# Changing an antibody Fv against SSC5D

Target, soluble scavenger receptor cysteine-rich domain-containing protein SSC5D from Clupeocephala (possibly a single domain): GKEWCLFWTRIWTLNIRLVNGISTCSGRVEVFRDGQWGTVFDDGWDLTDAAVVCREMGCGDAIEAIGGAYFGQGAGQIFMGSVNCLGNETILSACESRRKGMYDHSKDAGVICDRK

Starting antibody Fv: VH: EVQLQQSGAELVKPGASVKLSCTASGFTSTNSYNHWVKQRPEQGLEWIGRIHPNNGKTRYDPKFQGKATITADTSSNSAYLQVSSLTSEDTAVYYCARDDGDDDAMHYWGQGTSVTVSS VL: DIQMTQTTSSLSASLGDRVTISCRASQDIGNNLNWYQQKPDGTVKLLIYYADELQSGVPSRFSGSGSGTDYSLTISNLEQEDVATYFCQQGDYPPYTFGGGTKLEIK

A model of the two together, with the target as the first chain:
Amino acid sequence: GKEWCLFWTRIWTLNIRLVNGISTCSGRVEVFRDGQWGTVFDDGWDLTDAAVVCREMGCGDAIEAIGGAYFGQGAGQIFMGSVNCLGNETILSACESRRKGMYDHSKDAGVICDRK
Amino acid sequence: EVQLQQSGAELVKPGASVKLSCTASGFTSTNSYNHWVKQRPEQGLEWIGRIHPNNGKTRYDPKFQGKATITADTSSNSAYLQVSSLTSEDTAVYYCARDDGDDDAMHYWGQGTSVTVSS
Amino acid sequence: DIQMTQTTSSLSASLGDRVTISCRASQDIGNNLNWYQQKPDGTVKLLIYYADELQSGVPSRFSGSGSGTDYSLTISNLEQEDVATYFCQQGDYPPYTFGGGTKLEIK
Repeated sequence: GKEWCLFWTRIWTLNIRLVNGISTCSGRVEVFRDGQWGTVFDDGWDLTDAAVVCREMGCGDAIEAIGGAYFGQGAGQIFMGSVNCLGNETILSACESRRKGMYDHSKDAGVICDRK
Repeated sequence: EVQLQQSGAELVKPGASVKLSCTASGFTSTNSYNHWVKQRPEQGLEWIGRIHPNNGKTRYDPKFQGKATITADTSSNSAYLQVSSLTSEDTAVYYCARDDGDDDAMHYWGQGTSVTVSS
Repeated sequence: DIQMTQTTSSLSASLGDRVTISCRASQDIGNNLNWYQQKPDGTVKLLIYYADELQSGVPSRFSGSGSGTDYSLTISNLEQEDVATYFCQQGDYPPYTFGGGTKLEIK
């Protein structure tokens, strides 16, 4: 088993980040998986998905789900496509998603959250 | 054992609407989308759109925005395609299909429903 | 939209032949390329997905290959039941567009 007492705060590692936004609460969504950062594909990317991201980041409500690499193209693998959050997930990685074509970063997804 | 059963052929007048149904059985994945595909006589296949049957999320080819409406009813495991303001260009066979939750390929297909628009 | 092109609209071949059907995408689709068979009676089924993965229940004489923008479906040891129209389709980004189809006939 794991030592939950000592590691509760350390298990709370952010496995997402927002990159190249105007604040820490906007930007390209990147996901940490398999030891590396990758991106999210914008096919079907909507406010419900963005709300999960904004909440996970501690950034309040979502204002906008943005695609087309508005915040610039990322690198690495595209870890999540056809993201289909229900809205009540605590982290983006718990949402259903699909295997997609790899390495076309012209459609990387981003968010704009309410908090600044 | 995955089966998609579509409703029967339709003969309809221009200007009317038609609602086609597709009932699924044997699925094990909850992340599977229902897709609709159009095939006009002597022409190829056109993807119309998809719906997630449990949460109702849709995506359409822009060519069909306003022409086609996809809905679903989880209690009957059914998806529906409504085609409105019918013209002769809507005469086609309409297929429903489902992916398997892991990729975007349409792994399972219904038998097709023929719609004929005539005055 | 991603345009899918099958330049050959019909093919004629003999029983036992090896037949290759080509498909080109207007941009890199990351091997997210599917092949479907439509029989003369209208029945459609998936043959190959993700460029080279064989759908369950499809005979091993069907195979797929390619990457980037250029893809192929190969039917080895052609049988009478393979008379059909074959469509490629990209699954990379919606709308999930199809190629125009290649009709295969046995001479």

Numbering runs sequentially along each chain. Binder residues are marked VH or VL, and unmarked residues are the target's. All structures and binding outcomes here are computed, not measured.

The site is mostly loops and rich in charge. At the start, acidic CDR-H3 meets R98 and K100, CDR-H2 reaches N84, D46 and D49, and CDR-L3 lies against F41, D42, D43 and K107. The starting design serves as the first lead.

## VH Y to F at position 33 and D to E at position 99

Q: Are these changes favourable or unfavourable for binding?

A: Neither; they look neutral in the prediction and are not kept. VH F33 rests against R98 as the tyrosine did and also meets N84, while the longer VH E99 preserves the salt bridge to R98. Retaining a ring and a negative charge may be enough here.

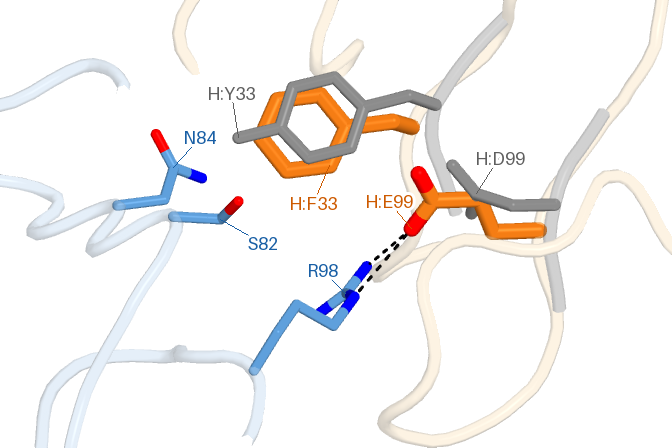
VH Y to F at position 33 and D to E at position 99 near S82, N84 and R98, with old side chains gray, new ones orange and target residues blue. Dashes in these pictures mark polar contacts in a single prediction; the text counts only contacts that most of the models share.

## VH N to R at position 54

Q: What does this change mean for target engagement?

A: Stronger engagement is predicted, and this variant becomes the current lead. The CDR-H2 asparagine had no lasting contact, whereas the longer arginine grazes L86. VH N31 also gains a hydrogen bond to the S97 backbone. These modest additions do not clearly explain the gain.

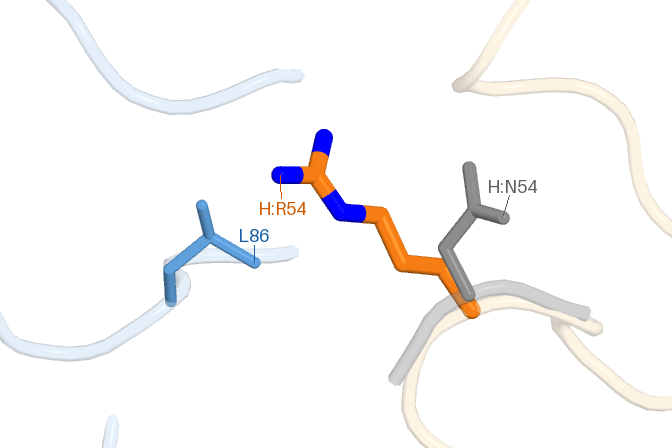
VH N to R at position 54, shown with L86.

## VL Y to G at position 50

Q: Is binding worse or better with this change?

A: Neither; predicted binding is about the same, and the lead stays. This CDR-L2 tyrosine only brushed R99, K100 and G101, and glycine loses those contacts. The ring appears to contribute little.

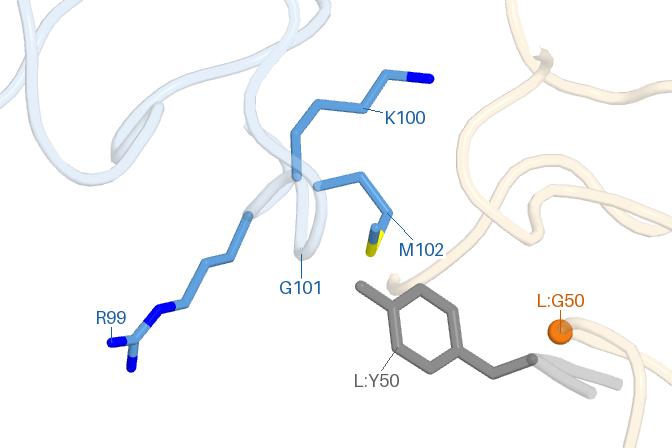
VL Y to G at position 50, shown with R99, K100, G101 and M102.

## VL G to L at position 91

Q: How is this variant expected to compare with the current lead?

A: Binding is likely impaired, so glycine stays. Both residues bond to K100 through their CDR-L3 backbone, and the leucine side chain adds no contact. VH T30 and VH N31 lose hydrogen bonds to E96 and S97, suggesting that extra bulk shifts how the Fv sits.

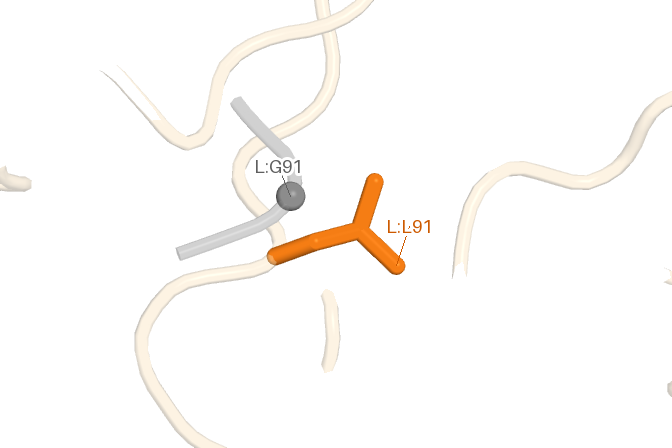
VL G to L at position 91, with no target residue close enough to be drawn.

## VL Y to P at position 93

Q: Is this change favourable or unfavourable for binding?

A: Unfavourable in the prediction, and it is dropped. The tyrosine lay against F41, D43 and K107 and hydrogen-bonded to D42. Proline meets only F41 and M102. It probably lacks the reach and the hydroxyl needed to cover this partly aromatic, partly charged patch.

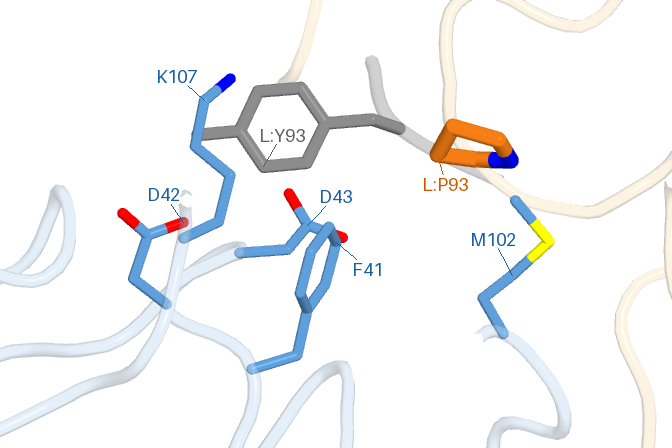
VL Y to P at position 93, shown with F41, D42, D43, M102 and K107.

## VH D to Y at position 104

Q: What follows for target engagement from this change?

A: Probably no change in predicted engagement, so the lead stands. The CDR-H3 aspartate formed salt bridges with R98 and K100. Tyrosine instead leans against R98 and S82 and hydrogen-bonds to S82, which may compensate for the lost charge.

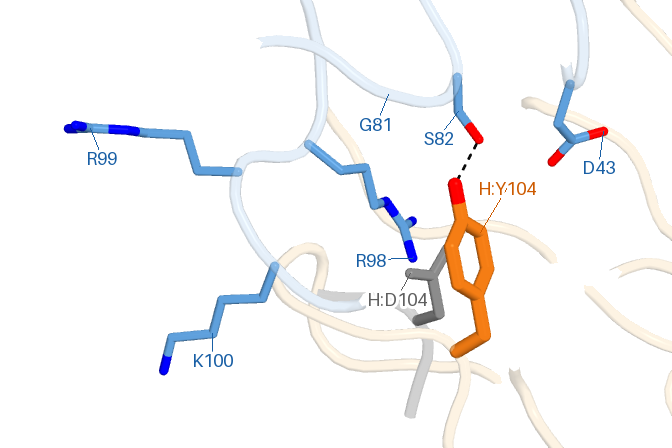
VH D to Y at position 104, shown with D43, G81, S82, R98, R99 and K100.

## VH R to L at position 54 and VL G to K at position 91

Q: Is binding worse or better with this pair?

A: Worse, as modelled, and neither change is kept. VH L54 loses the light touch on L86, while VL K91 offers only the existing backbone bond to K100. The bonds to E96 and S97 disappear as they did with VL L91. That fits a preference for glycine, although either change could contribute.

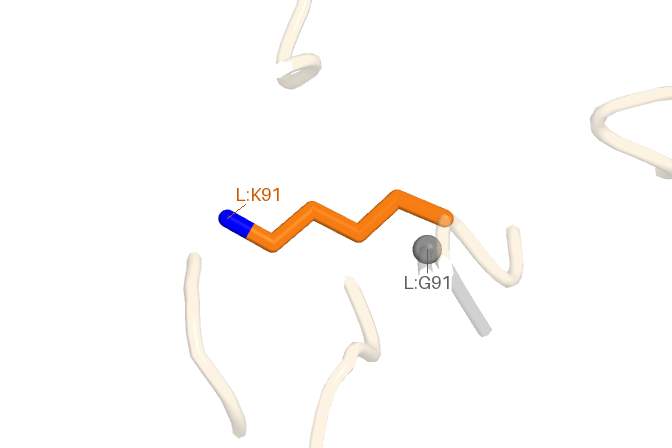
VL G to K at position 91, with no target residue near enough to be drawn.

## VL Y to I at position 96

Q: What binding outcome is expected relative to the current lead?

A: Likely impaired, so tyrosine stays. It hydrogen-bonded to K100 from CDR-L3, whereas the shorter, nonpolar isoleucine makes no lasting contact. VH R50 and VH K57 also lose hydrogen bonds, so the tyrosine may help support the neighbouring interface.

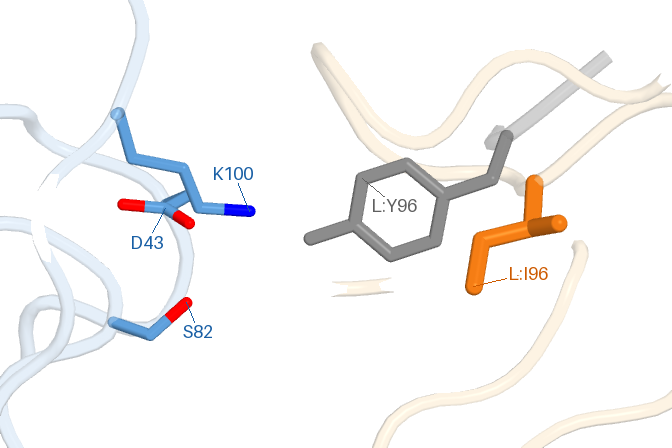
VL Y to I at position 96, shown with D43, S82 and K100.

## VH D to V at position 104 and VL I to F at position 29

Q: Are these changes favourable or unfavourable for binding?

A: Strongly unfavourable in the prediction, and both are dropped. VH V104 gives up the salt bridges to R98 and K100 and merely grazes R98, without the replacement contacts tyrosine made. VL position 29 contacts the target neither before nor after, though a larger ring could disturb CDR-L1. The two effects cannot be separated.

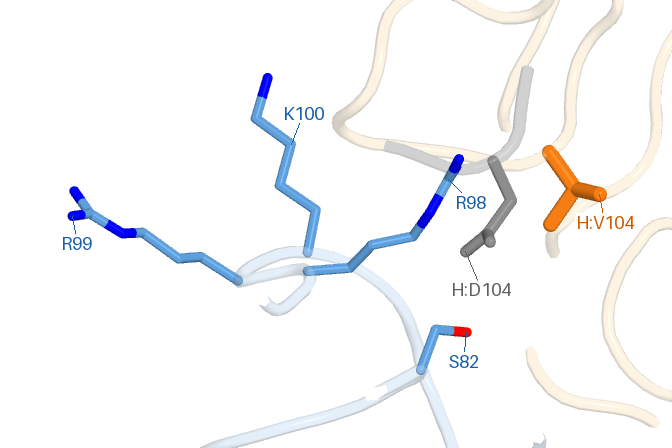
VH D to V at position 104, shown with S82, R98, R99 and K100.

## VL D to F at position 92 and Y to L at position 93

Q: What is the consequence of this pair for target engagement?

A: Much weaker engagement is predicted, and the lead stays. VL F92 keeps the backbone bond to K100, meets F41 and removes a negative charge near the target's D104. VL L93 retains F41 and K107 but loses D43 and the hydrogen bond to D42. Given the proline result, losing tyrosine is a plausible cause, though it is not isolated here.

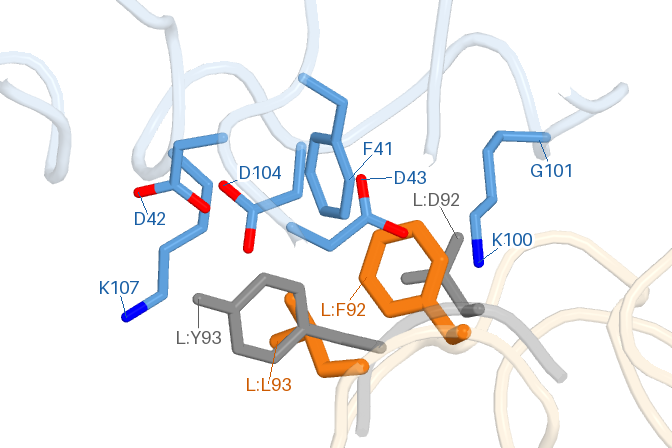
VL D to F at position 92 and Y to L at position 93, shown with F41, D42, D43, K100, G101, D104 and K107.

## VL D to E at position 28

Q: Does this change make binding worse or better?

A: Neither; predicted binding is essentially unchanged, and aspartate stays. This CDR-L1 residue trades a glancing contact with Y103 for one with M102. A slightly longer acid seems to matter little at the rim.

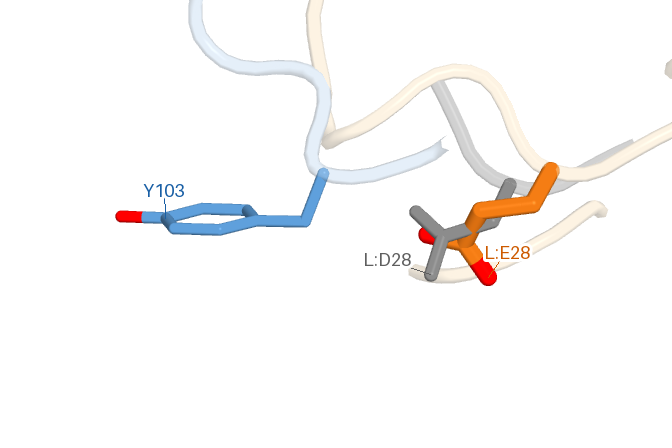
VL D to E at position 28, shown with Y103.

## VH N to T at position 55

Q: How should this variant fare against the current lead?

A: Binding is likely improved, and it becomes the current lead. Threonine keeps the hydrogen bond to N84 and adds close contact with N84 and L86. Its hydroxyl and methyl group plausibly suit a polar residue beside a hydrophobic one. VH Y33 also replaces VH H52 as a hydrogen-bond partner of N84.

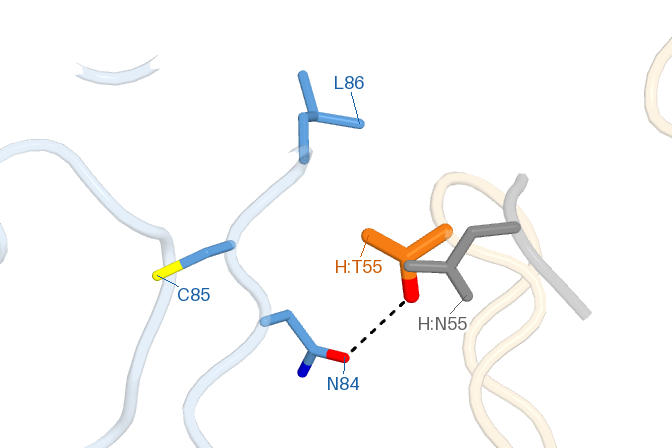
VH N to T at position 55, shown with N84, C85 and L86.

## VL D to T at position 92

Q: Is this change favourable or unfavourable for binding?

A: Unfavourable in the prediction, so it is not kept. Threonine removes the like-charge pairing with the target's D104 and meets M102, but neighbouring VL Y93 trades its hydrogen bond to D42 for one to D104. That shift may outweigh any relief from repulsion.

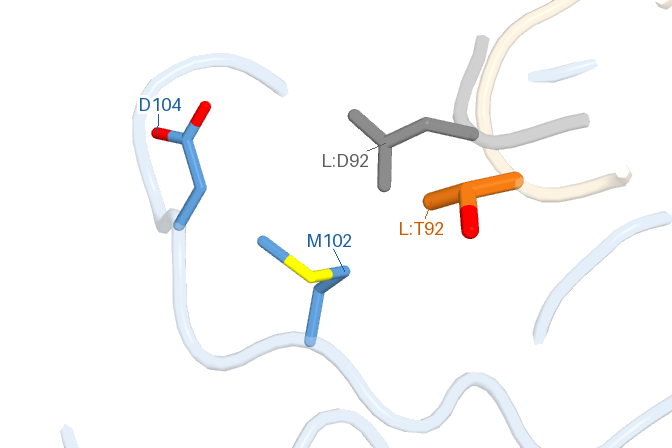
VL D to T at position 92, shown with M102 and D104.

## VL Y to N at position 93 and Y to F at position 96

Q: What do these changes do to target engagement?

A: Weaker engagement is predicted, and both tyrosines stay. VL N93 replaces broad contact with F41, D42, D43 and K107 by a hydrogen bond to K107 alone. VL F96 loses the tyrosine's faint contacts with D43 and K100. The smaller contact surface probably costs binding, but each change's share is unknown.

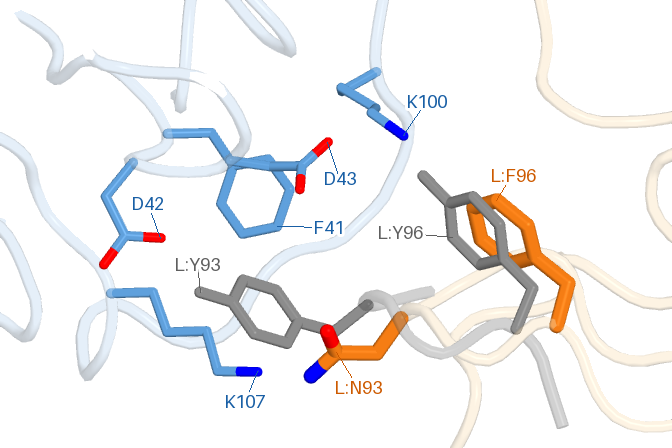
VL Y to N at position 93 and Y to F at position 96, shown with F41, D42, D43, K100 and K107.

## VL G to Y at position 30 and D to Y at position 92

Q: Is binding worse or better with this pair?

A: Better, as modelled, and this variant becomes the current lead. Where glycine had no lasting contact, VL Y30 lies against the target's Y103 and D104 and hydrogen-bonds to both the side chain and backbone of D104. VL Y92 replaces an acid near D104 with a ring against F41 and Y103. Together they appear to extend the interface over an aromatic patch, though neither is tested alone.

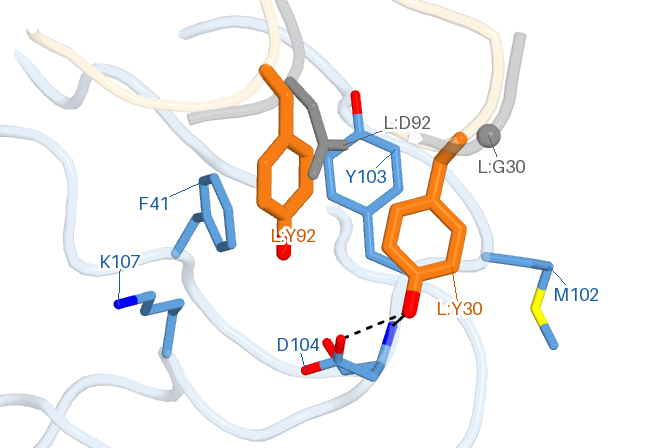
VL G to Y at position 30 and D to Y at position 92, shown with F41, M102, Y103, D104 and K107.

## The resulting design

The best design overall: VH: EVQLQQSGAELVKPGASVKLSCTASGFTSTNSYNHWVKQRPEQGLEWIGRIHPRTGKTRYDPKFQGKATITADTSSNSAYLQVSSLTSEDTAVYYCARDDGDDDAMHYWGQGTSVTVSS VL: DIQMTQTTSSLSASLGDRVTISCRASQDIYNNLNWYQQKPDGTVKLLIYYADELQSGVPSRFSGSGSGTDYSLTISNLEQEDVATYFCQQGYYPPYTFGGGTKLEIK

It carries VH N to R at position 54, VH N to T at position 55, VL G to Y at position 30 and VL D to Y at position 92. It is predicted to bind far better than the start, with a confidently modelled interface in which VH R54 now forms a salt bridge with E96.

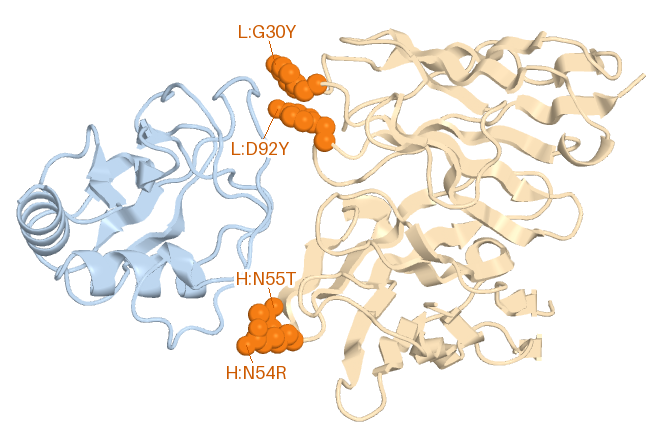
The whole final complex, with the target pale blue, the binder pale orange and side chains that differ from the start as orange spheres.

## What this target wants from a binder

The predictions favour matching charges on the VH side. Acids at VH positions 99 and 104 face R98 and K100, although tyrosine is tolerated at 104. VH K57 meets D46 and D49, VH R54 meets E96, and a ring at VH position 33 rests against R98. A small, partly nonpolar hydrogen-bonding residue, VH T55, suits N84 and L86.

On the VL side, they favour tyrosines. VL Y93 spans F41, D42, D43 and K107, while VL Y30 and VL Y92 together cover F41, Y103 and D104. VL Y96 is worth keeping despite its fading direct contact, whereas VL positions 28 and 50 look tolerant.

The predictions argue against bulk at VL position 91, replacing VL Y93 or VL Y96, and combining VH V104 with VL F29. Removing the charge at VL position 92 is not sufficient: the only gain there comes with tyrosine, alongside VL Y30 and an intact VL Y93.